Designing a minibinder against Dps

The target is Dps from Myxococcia, a member of the protein family that protects DNA during starvation and stationary phase.

Target sequence: MSTPFSNHVSLPQEAKTQLVDTLNSMLATTSDLRSQVKQAHWNIKGPQFVARHELFDNLAAKLLGYADVIAERAATLGGYATGTVRQSAEHSKLPEYDVRAVDGKHHIKALVDRYSEYTRLIRHAVNQAEKVDDPATEDVYTEILRGTELDMWFLESHLNV

Starting binder, 89 residues: DSWPTKEEMKKFEKFILDMLEFIKKKDPKFAKQIEELKKLLKDFANAIYDGDSDEVKDLHQAAFMKTLMKYANNSKRFMDLMLEFRAQH

A model of the two together, with the target as the first chain:
Amino acid sequence: MSTPFSNHVSLPQEAKTQLVDTLNSMLATTSDLRSQVKQAHWNIKGPQFVARHELFDNLAAKLLGYADVIAERAATLGGYATGTVRQSAEHSKLPEYDVRAVDGKHHIKALVDRYSEYTRLIRHAVNQAEKVDDPATEDVYTEILRGTELDMWFLESHLNV
Amino acid sequence: DSWPTKEEMKKFEKFILDMLEFIKKKDPKFAKQIEELKKLLKDFANAIYDGDSDEVKDLHQAAFMKTLMKYANNSKRFMDLMLEFRAQH
Repeated sequence: MSTPFSNHVSLPQEAKTQLVDTLNSMLATTSDLRSQVKQAHWNIKGPQFVARHELFDNLAAKLLGYADVIAERAATLGGYATGTVRQSAEHSKLPEYDVRAVDGKHHIKALVDRYSEYTRLIRHAVNQAEKVDDPATEDVYTEILRGTELDMWFLESHLNV
Repeated sequence: DSWPTKEEMKKFEKFILDMLEFIKKKDPKFAKQIEELKKLLKDFANAIYDGDSDEVKDLHQAAFMKTLMKYANNSKRFMDLMLEFRAQH
């Protein structure tokens, strides 16, 4: 049972269980995305290195914050937050990152692709929260969605030449 | 993978200047931040136009990007205006 703890959130138990399961899936995926951004950060070479290196560090810090908010919501709904590295490795919805990549444009494209999939998953999570009448969880996901849309724009060529 | 050409930098500079003016018009409270960003953008653009060393180009690009990210991350209003500009352009 993914929601074993009592709480005062006024939602059906089945809704809380469904929300916690999705929150933990997104926690795993968010943590994995952060690890892939850090992989890019550590290994990027070439022109525009300094700006791209700092961009990736900024993105990783934001994803860590998103993971924390997701985990805290899962706990508030009476679940466990399941956020270890091994949980992320098993449950992330993202493809594995090319751990040998060094080229800056390769990293930009790879991260844009991952952020595109991440935003798709977040939009699905928003729809689930709406269906079960949980506006607080919907708000969590919507805020992350807006932040990741900005981050994806920074990755794209319009702001990072 | 290379630094932008002068032509690419001109397009980038115009796009960013248009965005910064849009933000200032929508919310004049950001006027000082916009002025700072315009100066940093000019320093980066000139490093490209003047053919400065990679070290100088890196320094100016990073200063501009770091400051833009700072304002976008520290103000929901600033972030929202950037997203609004993108949706229109």

The site has two main parts. One runs from the target's Pro47 and Gln48 into a helix bearing Val50, Leu55, Asn58 and Lys62. The other follows a helix carrying Arg146, Leu150, Trp153, Phe154 and His158, and ends in a short tail at Val161. The binder meets this surface mostly with its third and fourth helices, helped by its first helix and N-terminal loop.

All structures and binding effects here are computed predictions, and none is an experimental finding. Each variant is built on the best design so far, called the baseline, and compared with it.

Met65Phe, in the binder's third helix, scores above the starting design and becomes the baseline. Methionine touches the target's Phe154, while phenylalanine keeps that contact and reaches Ser157 and His158. A broad, rigid ring probably covers this partly aromatic surface more fully. Other contacts shift too, with the binder's Ile16 replacing Met19 against the target's Trp153.

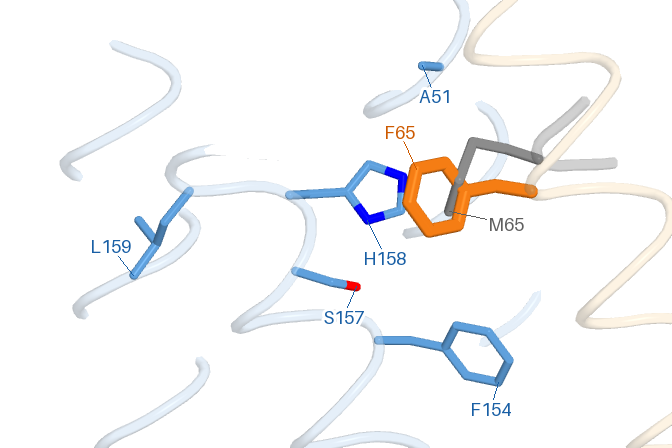
Met65Phe near the target's Phe154, Ser157 and His158, with the old side chain gray, the new one orange and target residues blue. These views use one predicted model apiece and draw its polar contacts as dashes; the discussion ignores those that don't recur across predictions.

Glu55Lys, also in the third helix, scores about level with the baseline and is not kept. Neither side chain makes steady contact with the target, which likely explains why even a charge reversal goes unnoticed.

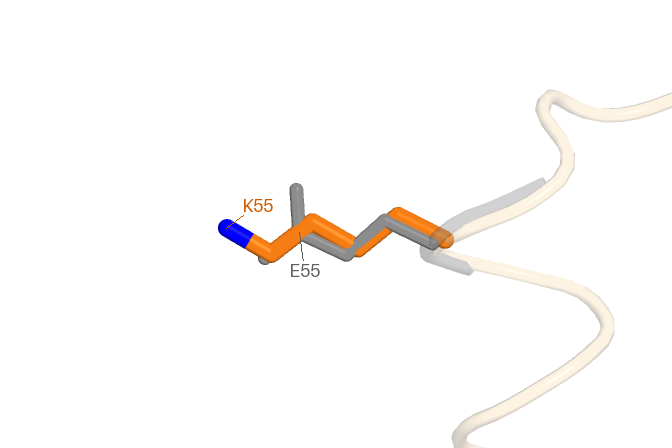
Glu55Lys, with no target residue close enough to be drawn.

Pro4Val, in the N-terminal loop, is favored by the calculation and is carried forward. Proline rests against the target's Val161. Valine touches Asn160 as well and forms a backbone-to-backbone hydrogen bond with Val161. Proline has a constrained backbone and no amide hydrogen, so replacing it may let the loop settle more comfortably beside the target's tail.

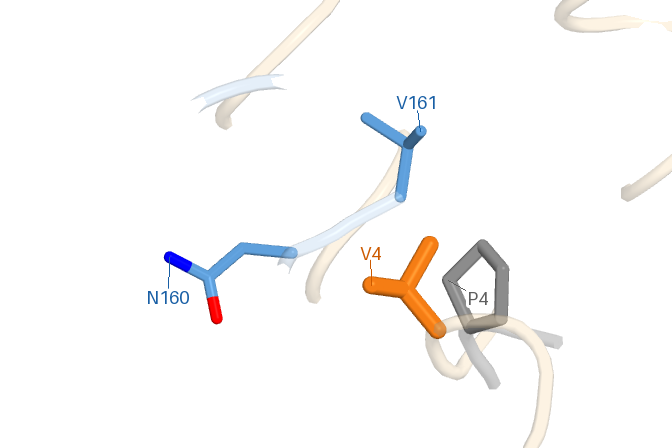
Pro4Val beside the target's Asn160 and Val161.

Phe65His scores far below the baseline and is discarded. Histidine still meets the target's Ser157 and His158 but loses Phe154. The binder's Val4 and Asp58 also lose hydrogen bonds to the target's backbone. Since methionine and phenylalanine both reach Phe154, a reasonable inference is that this position needs a nonpolar side chain against that ring, and the smaller, more polar imidazole is a poor substitute.

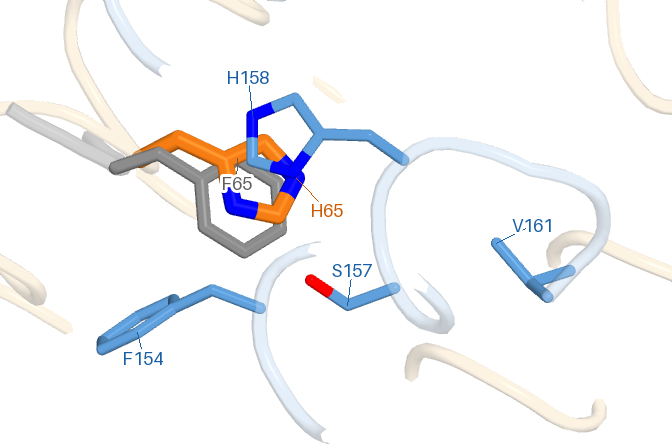
Phe65His with the target's Phe154, Ser157, His158 and Val161.

Phe44Trp, in the second helix, is neither favored nor disfavored, so phenylalanine stays. The original ring lies against the target's Val161, whereas the larger indole only grazes it. The binder's Val4 loses its backbone hydrogen bond there, while its Ser2 gains one to the target's Gln48, and these changes may offset each other.

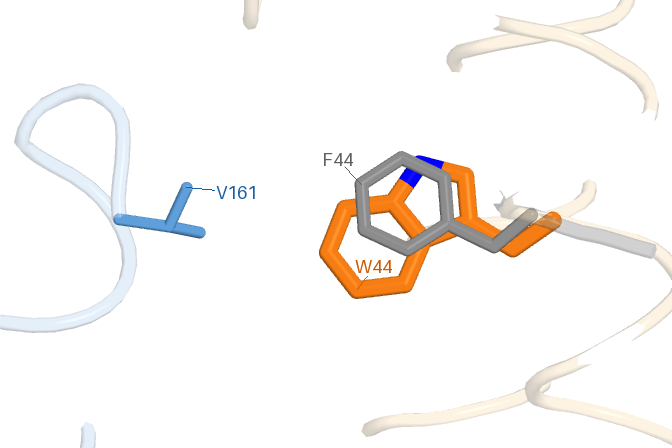
Phe44Trp near the target's Val161.

Phe44Met likewise scores alongside the baseline and is set aside. Methionine preserves the contact with the target's Val161, and the binder's Phe12 picks up Ser157 and Asn160 on the target. Position 44 appears to accept hydrophobic side chains of quite different shapes.

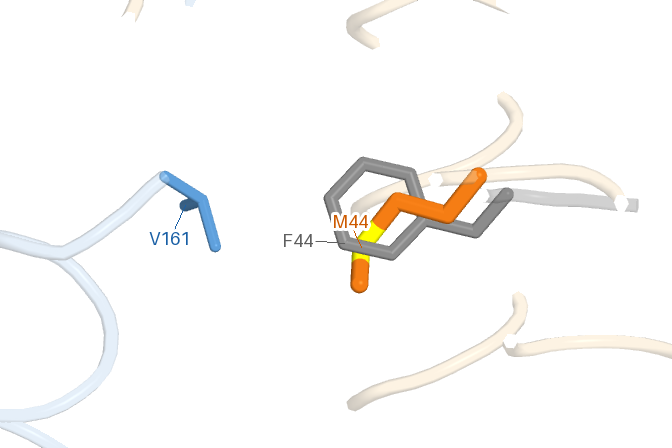
Phe44Met near the target's Val161.

With Val4Gln, the variant scores about the same as the baseline, and valine remains. Glutamine only brushes the target's Ser157 and Asn160, giving up valine's packing and its hydrogen bond to Val161. The binder's Ser2 instead makes backbone hydrogen bonds to the target's Gln48 and Asn160. The earlier gain may therefore owe more to removing proline than to any particular contact of valine.

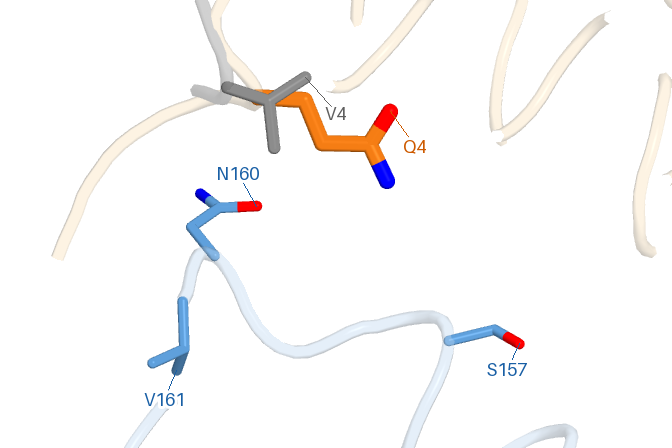
Val4Gln with the target's Ser157, Asn160 and Val161.

Arg86Leu, in the fourth helix, scores above the baseline and takes its place. Both side chains lie against the target's Trp153. Arginine pairs with the target's Glu156 in the starting design, but that salt bridge is already absent before this mutation. Leucine plausibly offers the indole a nonpolar partner without bringing along an unpaired charge. The binder's Met19 also returns to Trp153.

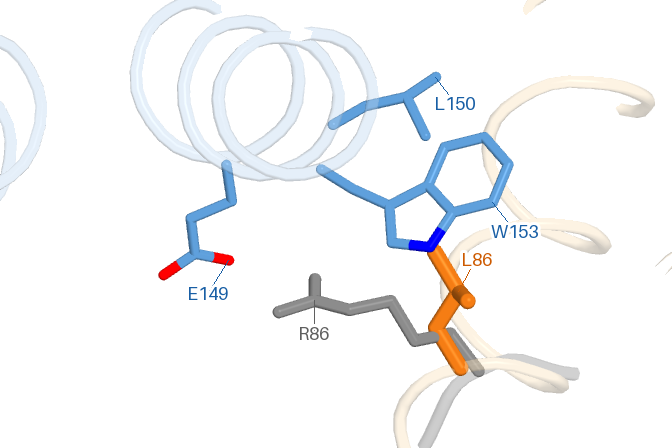
Arg86Leu beside the target's Glu149, Leu150 and Trp153.

The calculation is indifferent to Met82Val, in the same helix, and it is not adopted. Methionine spans the target's Leu150 and Trp153, while the shorter valine reaches only Leu150. The binder's Phe15 now contacts Trp153, perhaps making up the difference.

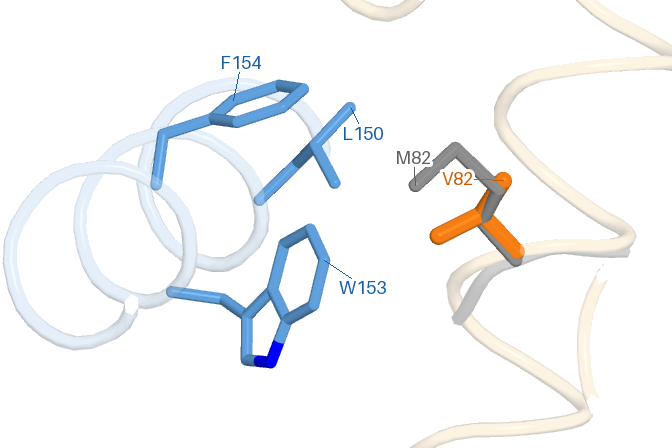
Met82Val with the target's Leu150, Trp153 and Phe154.

Trp3Ser scores on a par with the baseline, which is retained. Tryptophan lies against the target's Gln48, whereas serine makes only glancing contact with Asn160 and Val161. The binder's Asp1 loses its salt bridge to the target's Arg52, and the backbone hydrogen bond of binder Val4 moves to Asn160. The loop seems to have several comparable arrangements.

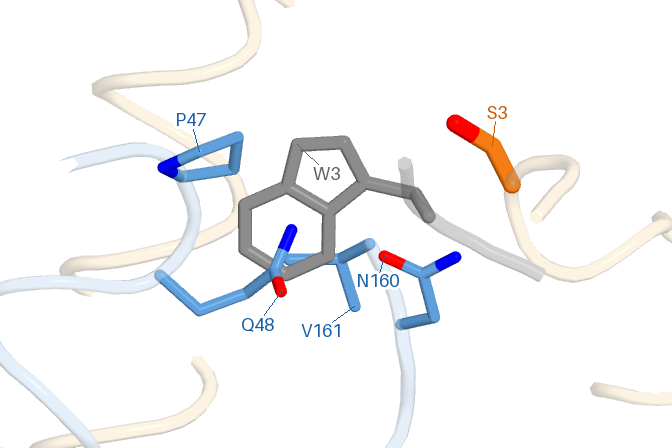
Trp3Ser with the target's Pro47, Gln48, Asn160 and Val161.

For Met69Phe, in the third helix, the calculation shows no clear preference, and methionine stays. Both residues contact the target's Leu55, Asn58 and Phe154, and the ring adds the target's Leu59. However, the binder's Asn73 loses its hydrogen bond to Asn58, and binder Met19 leaves Trp153. Extra packing in one place may be paid for elsewhere.

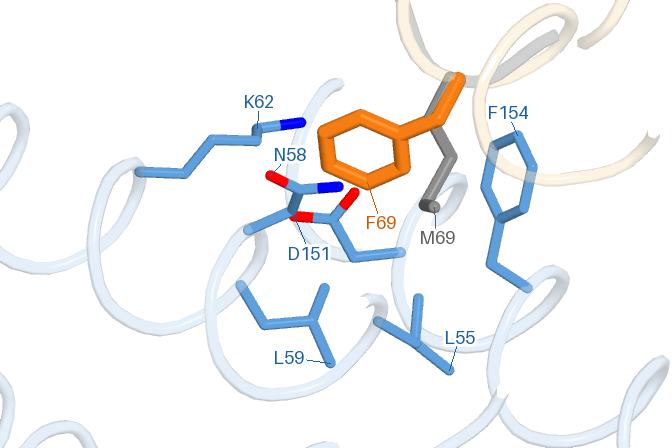
Met69Phe among the target's Leu55, Asn58, Leu59 and Phe154.

Leu83Met, in the fourth helix, also scores near the baseline and is dropped. Leucine touches the target's Arg146 and Leu150, and methionine keeps only Leu150, which the binder's Met82 now leaves. The contacts do not explain why these losses are tolerated.

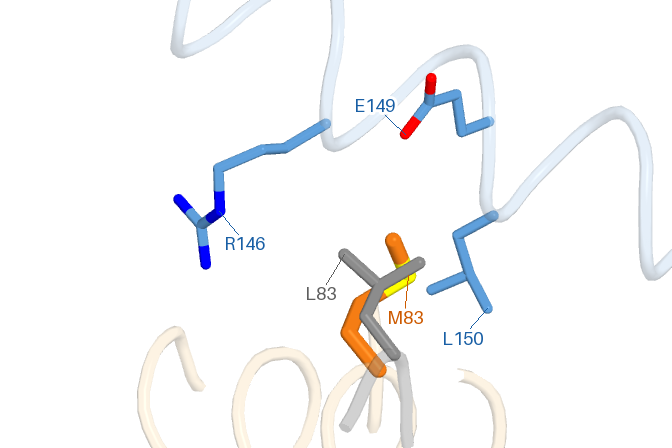
Leu83Met near the target's Arg146, Glu149 and Leu150.

Leu86Ile scores neither above nor below the baseline to any clear degree, so leucine is kept. Either isomer sits against the target's Trp153, where the binder's Phe15 takes over from Met19. This fits the idea that uncharged, nonpolar character matters more at position 86 than exact branching.

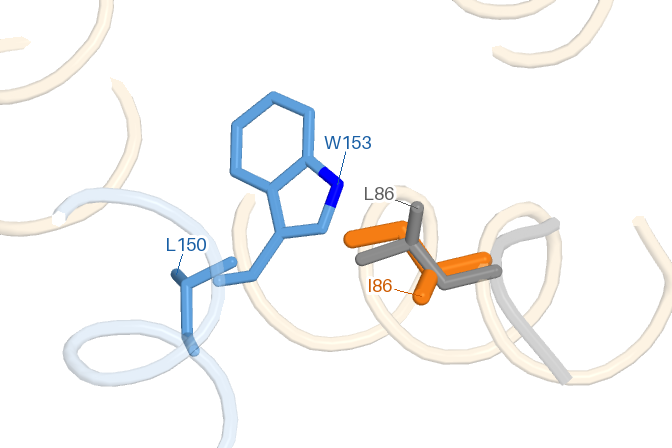
Leu86Ile beside the target's Leu150 and Trp153.

Leu68Tyr, in the third helix, is about as favored as the baseline and does not replace it. Tyrosine contacts the target's Trp153 and Phe154, just as leucine does, and the binder's Ala72 and Met82 gain contact with Phe154. An aromatic ring fits here, but leucine may already cover the useful surface.

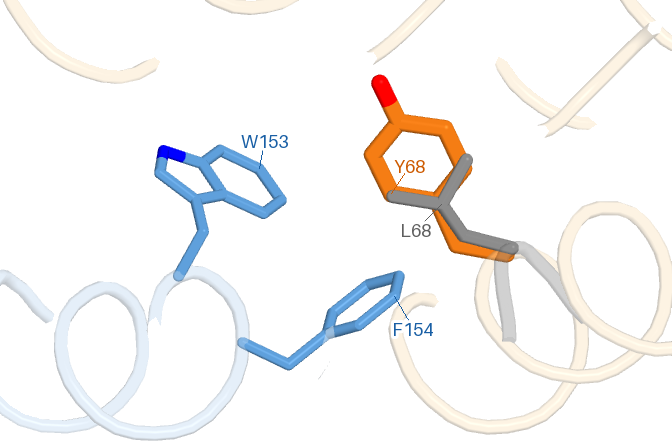
Leu68Tyr against the target's Trp153 and Phe154.

The binder mutation Leu59Met scores much like the baseline and is left behind. Leucine touches the target's Val50, while methionine finds no steady partner. This third-helix contact seems dispensable, although new contacts from the binder's Trp3 and Phe65 to the target's Val161 could mask a loss.

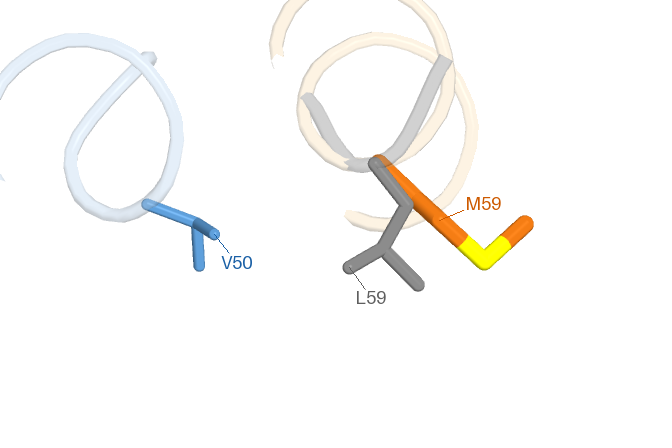
Leu59Met near the target's Val50.

Asn73Gln, further along that helix, scores roughly even with the baseline and is not carried forward. Asparagine hydrogen bonds to the target's Asn58 and Lys62. The longer glutamine keeps the bond to Asn58 but merely rests against Lys62. Hydrogen bonds to an exposed lysine compete with water, so this one may be worth little.

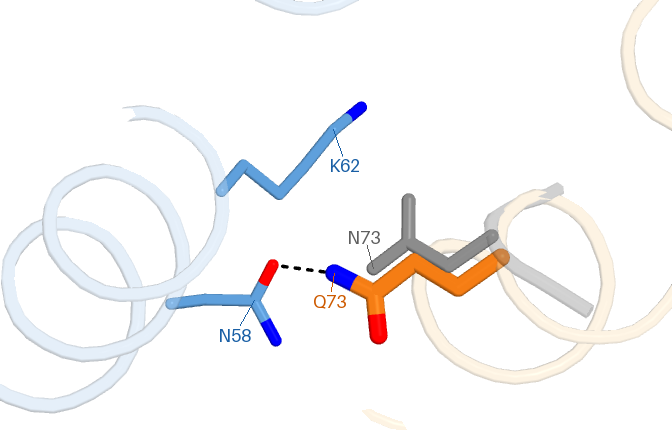
Asn73Gln with the target's Asn58 and Lys62.

Lys76Arg, in the fourth helix, earns no clear favor or disfavor, and lysine stays. Lysine sits near the like charge of the target's Arg146. Arginine adds a salt bridge to the target's Glu143 but remains close to Arg146. The new pair may add little at an exposed edge where the repulsion persists.

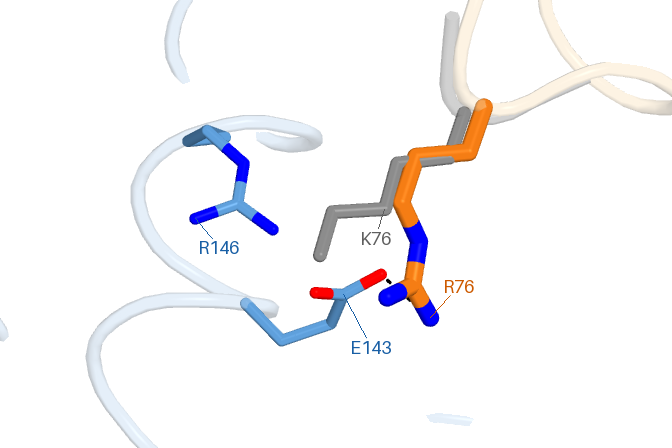
Lys76Arg near the target's Glu143 and Arg146.

The best design overall is Pro4Val/Met65Phe/Arg86Leu. It scores far above the starting design, and its interface is predicted with confidence.

Final sequence: DSWVTKEEMKKFEKFILDMLEFIKKKDPKFAKQIEELKKLLKDFANAIYDGDSDEVKDLHQAAFFKTLMKYANNSKRFMDLMLEFLAQH

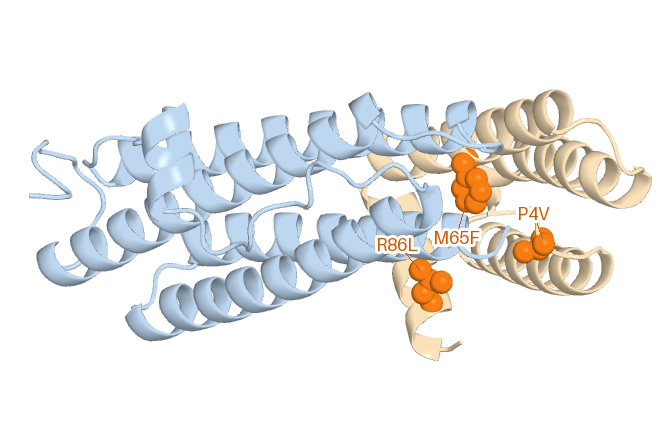
The final complex, with the target pale blue, the binder pale orange and the side chains that differ from the start shown as orange spheres.

Against this target, the predictions favor nonpolar coverage of the helix carrying Leu150, Trp153 and Phe154. Binder position 65 gives the clearest lesson, with phenylalanine spanning the target's Phe154, Ser157 and His158 and outscoring both methionine and histidine. At binder position 86, leucine or isoleucine is preferred to arginine against Trp153. Hydrophobic residues at binder positions 16, 19, 68, 69, 79, 82 and 83 complete the patch, and those that were varied tolerate some change in size.

Beside the target's tail, the predictions favor replacing proline at binder position 4, where valine and glutamine do about equally well. Polar contacts frame the modelled interface. The binder's Asp58 bonds to the target backbone from Phe49 to Ala51, its Asn73 to the target's Asn58 and Lys62, and its Asp80 pairs with the target's Arg146. Neither aspartate was varied, so their importance is untested.

The choices to avoid, on these predictions, are histidine at binder position 65 above all, then proline at 4 and arginine at 86. Larger rings at binder positions 44, 68 and 69, or an added salt bridge from 76, bring no clear gain in predicted binding.